The target is a DUF5133 domain-containing protein from Streptacidiphilus.

Target sequence: MPLINFAELRRLVTELDSLDRASTLGSDVLSARRREDLHYTLGVWVGIRDPHQARARALDLLAADALGRRERSSAETVRPSAP

Starting binder sequence: SEEEESLIKTKNPKKVLEIADEFIEEVKKASDKELKKIAKKLLKKLKKEGASEMVYQNAKGHLEFGLEDPEKLPRRADSLREDIENFIEQYNNQ

Here is the predicted structure of the unmutated complex.
Amino acid sequence: MPLINFAELRRLVTELDSLDRASTLGSDVLSARRREDLHYTLGVWVGIRDPHQARARALDLLAADALGRRERSSAETVRPSAP
Amino acid sequence: SEEEESLIKTKNPKKVLEIADEFIEEVKKASDKELKKIAKKLLKKLKKEGASEMVYQNAKGHLEFGLEDPEKLPRRADSLREDIENFIEQYNNQ
Repeated sequence: MPLINFAELRRLVTELDSLDRASTLGSDVLSARRREDLHYTLGVWVGIRDPHQARARALDLLAADALGRRERSSAETVRPSAP
Repeated sequence: SEEEESLIKTKNPKKVLEIADEFIEEVKKASDKELKKIAKKLLKKLKKEGASEMVYQNAKGHLEFGLEDPEKLPRRADSLREDIENFIEQYNNQ
């Protein structure tokens, strides 16, 4: 699917990372359900049913997007003076 | 551009969210046999009320995955509704 919402993908991965950290410190039922729902939603977004593969793919997509934004930002910043 | 707006902006956001809420309630009451028809109805209503292409494709993806596990579909309908709300908040009010 060519329609990737990178801002939402980043938000989703960030929340999932936070919930994963909370899970290692003990969590309640609502947090465990939220984690499961986010894994499902991530899979929907990247078209991959396996949660680990979906997360890996999401991280690859986010890294590629960040590199592209950095390259555009660098080109915008480095402008020659008027001739 | 108008083309970029139709990709990310939803024309009738309140109606689109109402349709998602209706889907949640329909899934709770439906038999497994009825779920595919309810899902097709959701997609038709979303397009009719001007859901953005991003919202429409997200809903389609949720249905493709969610219909494979009917017993979890009520929870997954909630996830679909959440995604739609977040897309609308993020892109309609930029």

Every structure and binding effect described here is computed rather than measured.

The edits E53P and E68R are predicted to loosen the binder's hold on the target greatly. In the parent, Glu53 rests against target Leu3, and Glu68 forms a salt bridge with target Arg49. The mutant cannot be placed reliably, perhaps because arginine repels Arg49 or because proline distorts helix 4.

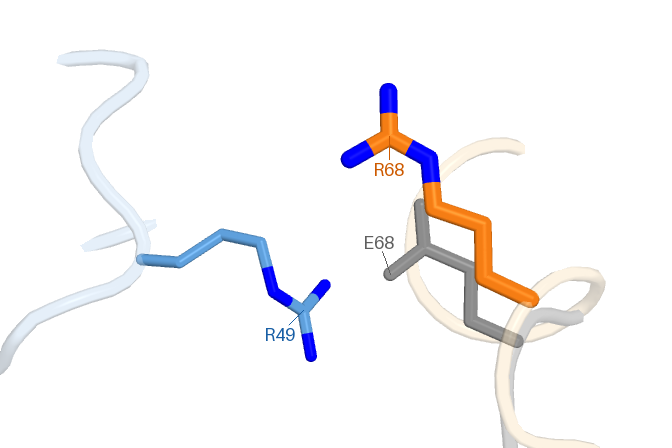
E68R laid onto the parent's pose beside Arg49, with the old side chain gray, the new one orange and target residues blue. Only one of the repeated predictions is pictured each time, with dashes for its possible hydrogen bonds; the text follows the consensus of the predictions, so the two can differ.

With F65V and S79V, the modelled complex binds far less tightly than the parent's. Phe65, in helix 4, spreads across target Tyr40, Gly43, Val44, Gly47, Ile48 and Arg49, while Ser79, in helix 5, touches Tyr40. No dependable pose emerges, but valine is probably too small to cover the ring's patch.

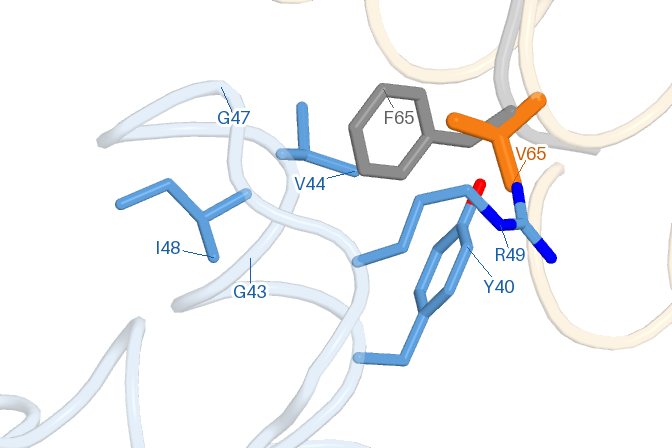
F65V laid onto the parent's pose, with target Tyr40, Gly43, Val44, Gly47, Ile48 and Arg49.

With L7M, F65H, F87L and Q90L, the predicted complex seems just as tightly bound, and the parent is retained. His65 keeps much of the phenylalanine's footprint, though not target Gly47 or Ile48, suggesting that another flat ring can serve. Leu87 still meets target Trp45 but leaves Asn5 and Glu8, while Met7 and Leu90 only graze the target.

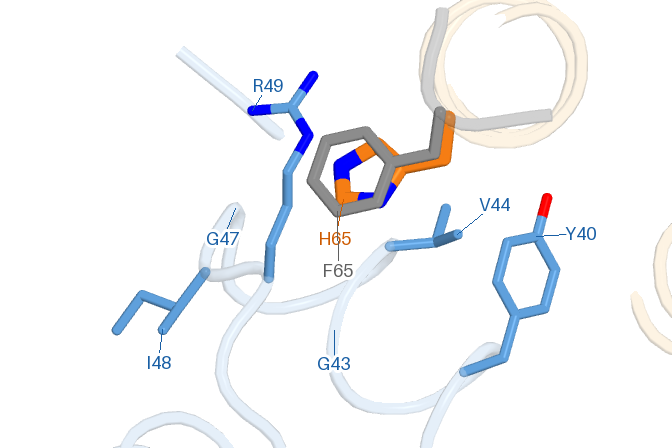
F65H with target Tyr40, Gly43, Val44, Gly47, Ile48 and Arg49.

For the H62F and Q90E mutant, predicted binding deteriorates sharply, and the pose is uncertain. The parent's His62 lies against target Tyr40 and Val44, with a backbone hydrogen bond to Tyr40. A larger, nonpolar ring may fit poorly there, and Glu90 may repel target Glu8, which Gln90 touches.

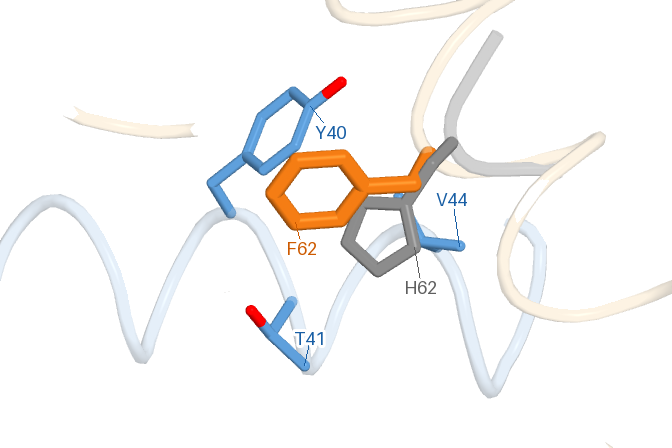
H62F with target Tyr40, Thr41 and Val44.

The outcome of R75I and E82P is a large predicted loss of binding, with no trustworthy pose. In helix 5, Arg75 forms salt bridges with target Glu36 and Asp37, and Glu82 pairs with target Arg34. Neither replacement is charged, and proline may also break the helix.

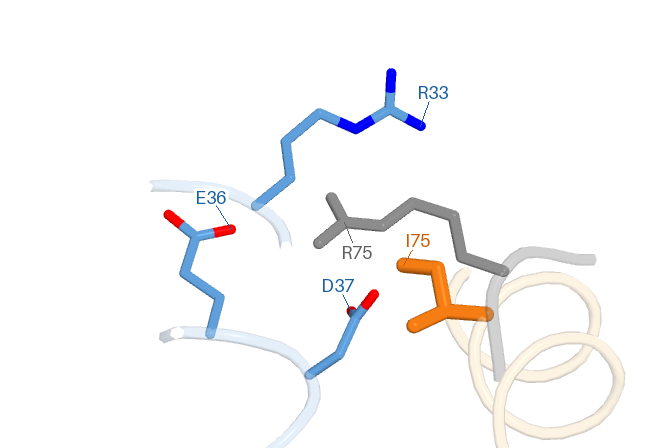
R75I laid onto the parent's pose, with target Arg33, Glu36 and Asp37.

Where R76K and F87Y are made, predicted affinity falls steeply. The parent's Arg76 lies on target Tyr40, and Phe87 against target Asn5, Glu8 and Trp45. Both edits look conservative, yet the mutant finds no settled placement, and the contacts do not show why.

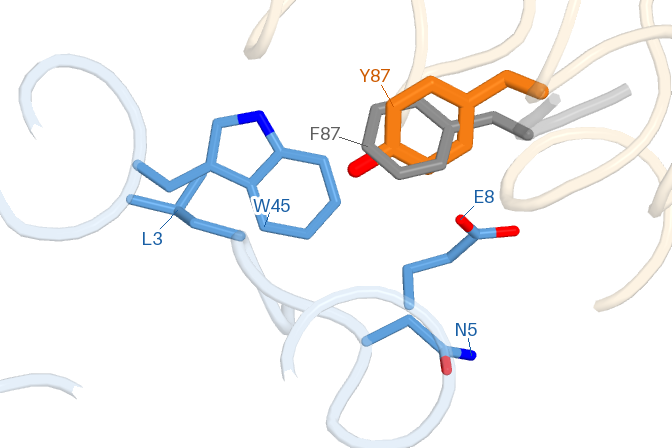
F87Y with target Leu3, Asn5, Glu8 and Trp45.

The edits L7R and G61T tighten the predicted hold, and this mutant becomes the parent. Gly61, in helix 4, scarcely reaches target Val44, whereas threonine sits against it, plausibly filling a gap. Arg7, like the leucine, only brushes target Leu3. Binder Lys72 gains a salt bridge with target Glu36, while Met54 leaves target Asn5 and Phe87 leaves Asn5 and Trp45.

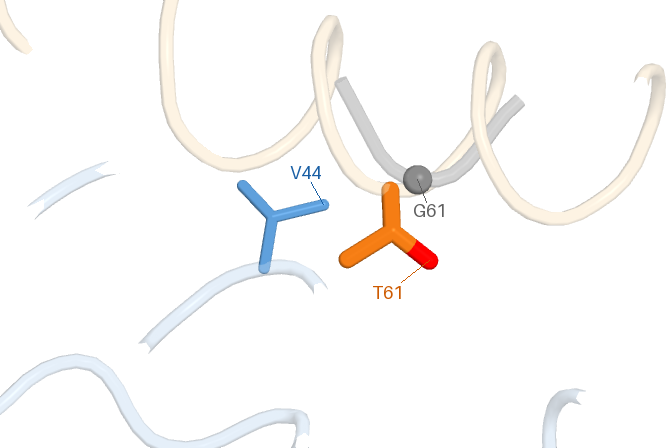
G61T with target Val44.

The complex carrying D83M and N86R is expected to bind much less tightly than the parent's, and its arrangement is unresolved. Asp83, in helix 5, touches and hydrogen-bonds to target Trp45, whereas Asn86 has no lasting partner. Methionine removes a small polar group from the interface, a possible cause that this pair cannot isolate.

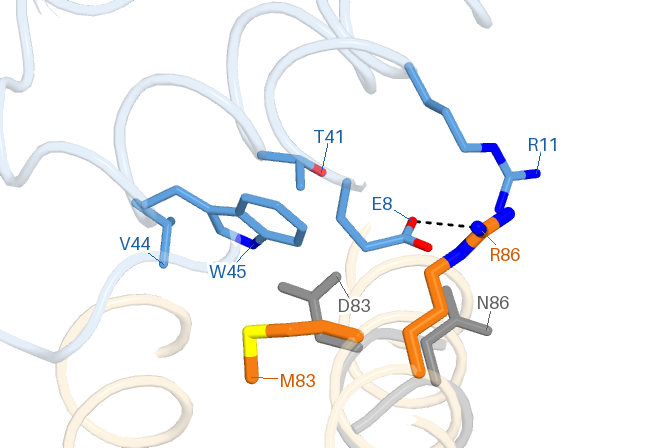
D83M and N86R with target Glu8, Arg11, Thr41, Val44 and Trp45.

With E68N, R75K, D83E and Y91L, the modelled complex seems far more loosely bound and has no reliable pose. All four edits alter polar contacts: Glu68 with target Arg49, Arg75 with Glu36 and Asp37, Asp83 with Trp45, and Tyr91 with Asn5. Lys75 and Glu83 preserve charge but change shape and reach, so geometry may matter too.

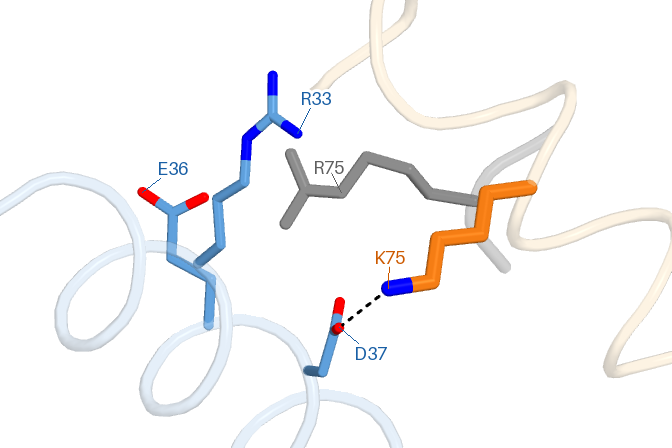
R75K with target Arg33, Glu36 and Asp37.

For the T61S and F65M mutant, computed binding deteriorates. Serine lacks threonine's methyl group and largely loses touch with target Val44, while Met65 covers most of the ring's patch but misses target Gly47. Thinner nonpolar packing probably outweighs the return of binder Phe87 to target Trp45.

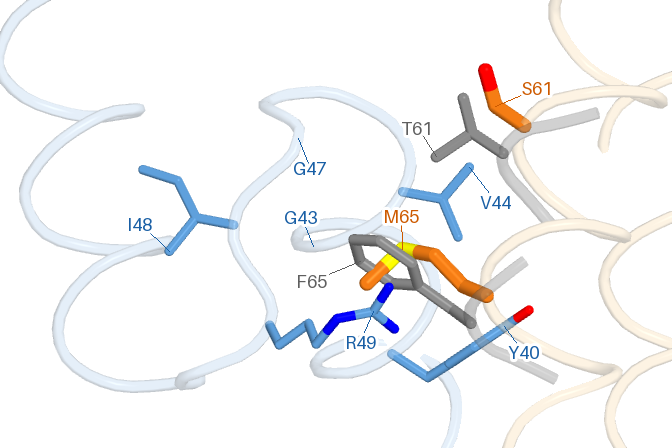
F65M and T61S with target Tyr40, Gly43, Val44, Gly47, Ile48 and Arg49.

The outcome of S31K, N58L, S79N and N86R is a predicted gain in binding, and all four edits pass into the parent. Leu58 settles against target Trp45, which asparagine only skims. Arg86 forms a new salt bridge with target Glu8, despite lying against the like-charged Arg11. Asn79 remains lightly engaged, and Lys31, in a loop, makes no regular contact.

Elsewhere, binder Arg76 gains salt bridges with target Glu36 and Asp37, Asp83 trades target Trp45 for a hydrogen bond to Thr41, and Glu82 loses target Arg34. The nonpolar contact and added charge pairs are plausible contributors. Since N86R is accommodated here, D83M becomes the likelier cause of their earlier joint loss.

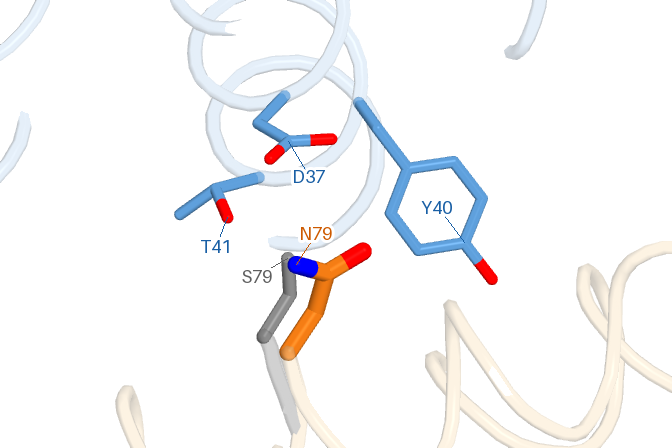
S79N with target Asp37, Tyr40 and Thr41.

Where F65Y, R76K, F87L and Y91V are made, expected affinity drops markedly. Tyr65 hydrogen-bonds to the backbone of target Ile48 but leaves Gly43 and Gly47, perhaps because its hydroxyl shifts the ring. Lys76 keeps the salt bridge to target Asp37 but not Glu36. Leu87 stays on target Trp45, and Val91 loses tyrosine's hydrogen bond to target Asn5, which binder Gln90 now engages.

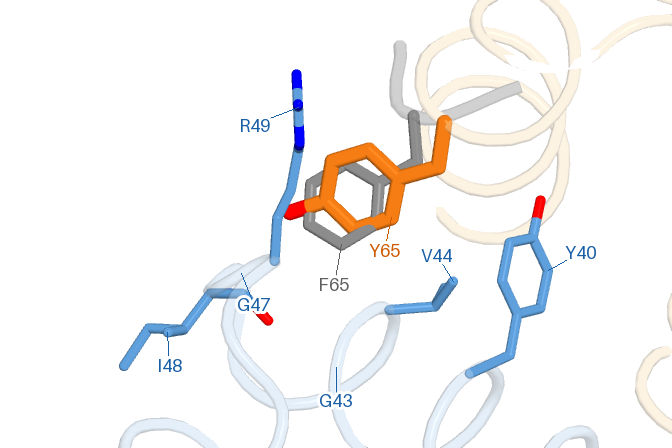
F65Y with target Tyr40, Gly43, Val44, Gly47, Ile48 and Arg49.

The edits I8T and F87I strengthen the predicted hold and are carried forward. Binder position 8 stays clear of the target, and Ile87 meets target Trp45 as phenylalanine does, so direct contacts explain little. A small reseating may be responsible: binder Glu53 and Gln57 engage target Leu3 and Leu58 reaches target Val44, although Tyr91 loses its hydrogen bond to target Asn5.

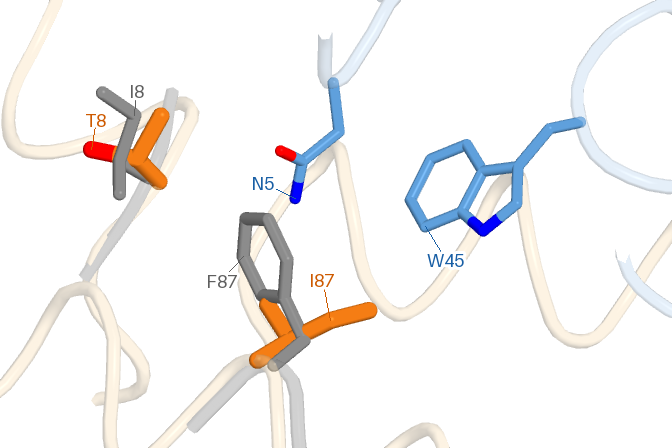
F87I and I8T with target Asn5 and Trp45.

With E53M and L58I, the modelled complex binds about as tightly as the parent's, and neither edit is kept. Ile58 preserves leucine's contacts with target Val44 and Trp45, suggesting that either branched side chain suffices. Met53 draws away from target Leu3, and binder Arg86 loses its salt bridge with target Glu8, at no evident net cost.

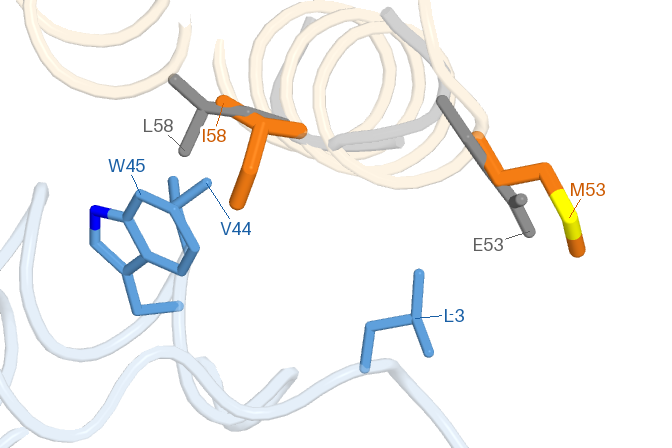
L58I and E53M with target Leu3, Val44 and Trp45.

With N79D and Q90K, the predicted complex seems much more loosely bound, and its pose is doubtful. In the parent, Asn79 hydrogen-bonds to target Asp37, and Gln90 to target Asn5. Aspartate would set one negative charge against another, and lysine may be unwelcome near target Arg11.

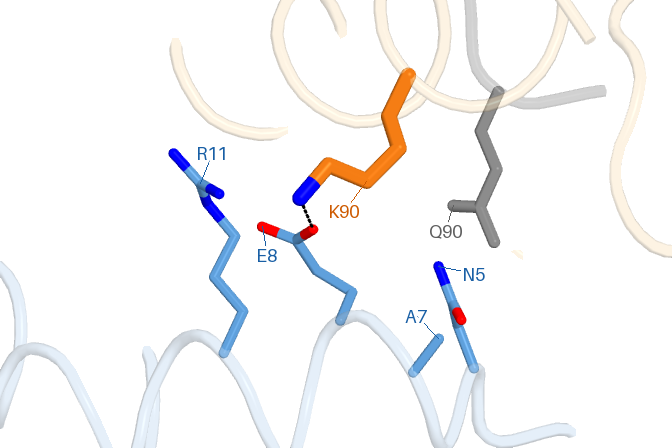
Q90K with target Asn5, Ala7, Glu8 and Arg11.

For the K40E and Q90M mutant, predicted binding persists essentially unchanged, so the parent stands. Binder position 40, in helix 3, has no regular target partner. Met90 exchanges the hydrogen bond with target Asn5 for contact with Glu8, and binder Gln57 loses its bond to the backbone of target Leu3. Neither hydrogen bond appears essential.

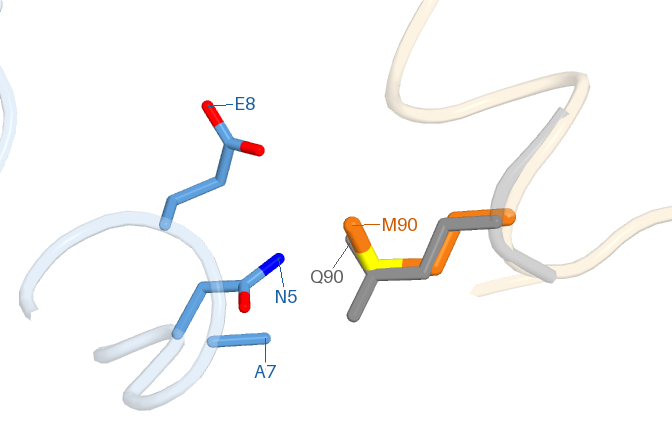
Q90M with target Asn5, Ala7 and Glu8.

The outcome of I38L and D69E is no real change in predicted binding, and neither is adopted. Binder positions 38, in helix 3, and 69, in a loop, lack persistent target contacts before and after, which probably explains why these mild edits pass unnoticed.

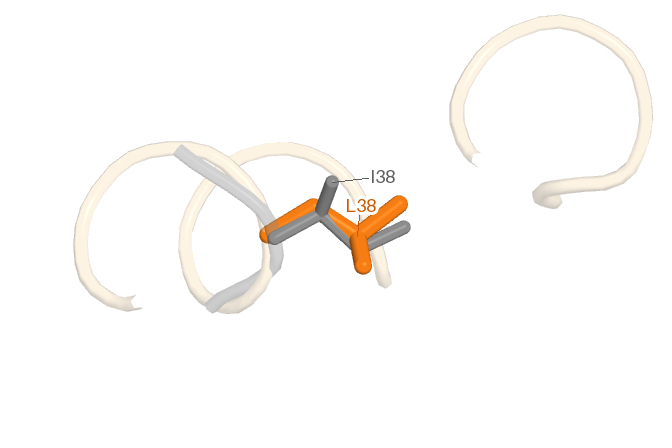
I38L, with no target residue near enough to be drawn.

Where E53D and R76H are made, computed affinity is preserved, and the parent remains. The shorter Asp53 barely reaches target Leu3, though binder Gln57 now lies against it. His76 keeps arginine's contact with target Tyr40, perhaps because both offer a flat group. Binder Lys72 loses its salt bridge with target Glu36 without an apparent net penalty.

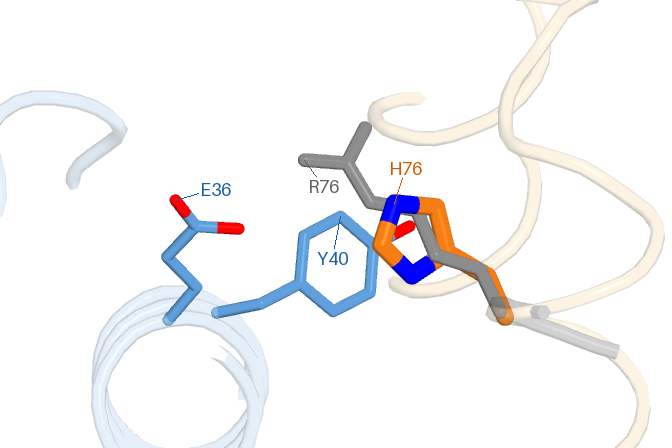
R76H with target Glu36 and Tyr40.

The best design carries L7R, I8T, S31K, N58L, G61T, S79N, N86R and F87I, and is predicted to bind far more tightly than the starting binder, with a well-defined interface.

Final binder sequence: SEEEESRTKTKNPKKVLEIADEFIEEVKKAKDKELKKIAKKLLKKLKKEGASEMVYQLAKTHLEFGLEDPEKLPRRADNLREDIERIIEQYNNQ

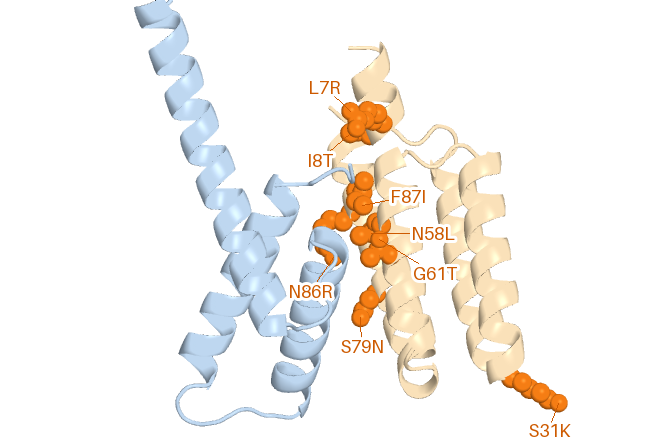
The whole final complex, with the target pale blue, the binder pale orange and side chains that differ from the start as orange spheres.

Because the edits come in groups, the preferences at single positions are inferences. The predictions favor close packing of binder helix 4 on the target surface around Tyr40, Val44 and Trp45: a branched nonpolar residue at 58, threonine at 61, histidine at 62 and phenylalanine, or possibly histidine, at 65. Isoleucine at 87 adds cover for Trp45 from helix 5.

Around this core, they favor complementary polar groups: binder Glu68 for target Arg49, Lys72 and Arg75 for Glu36, Arg75 and neutral Asn79 for Asp37, Asp83 for Thr41, and Arg86 for Glu8. Binder position 76 accepts arginine or histidine, and positions 53 and 90 allow some variety. Best avoided are prolines in the interface helices, reversed or removed charges at 68 and 75, an acid at 79, replacement of Asp83, lysine at 76, charged residues at 90, and valine, methionine or tyrosine at 65, all of which appear only in mutants predicted to bind more weakly.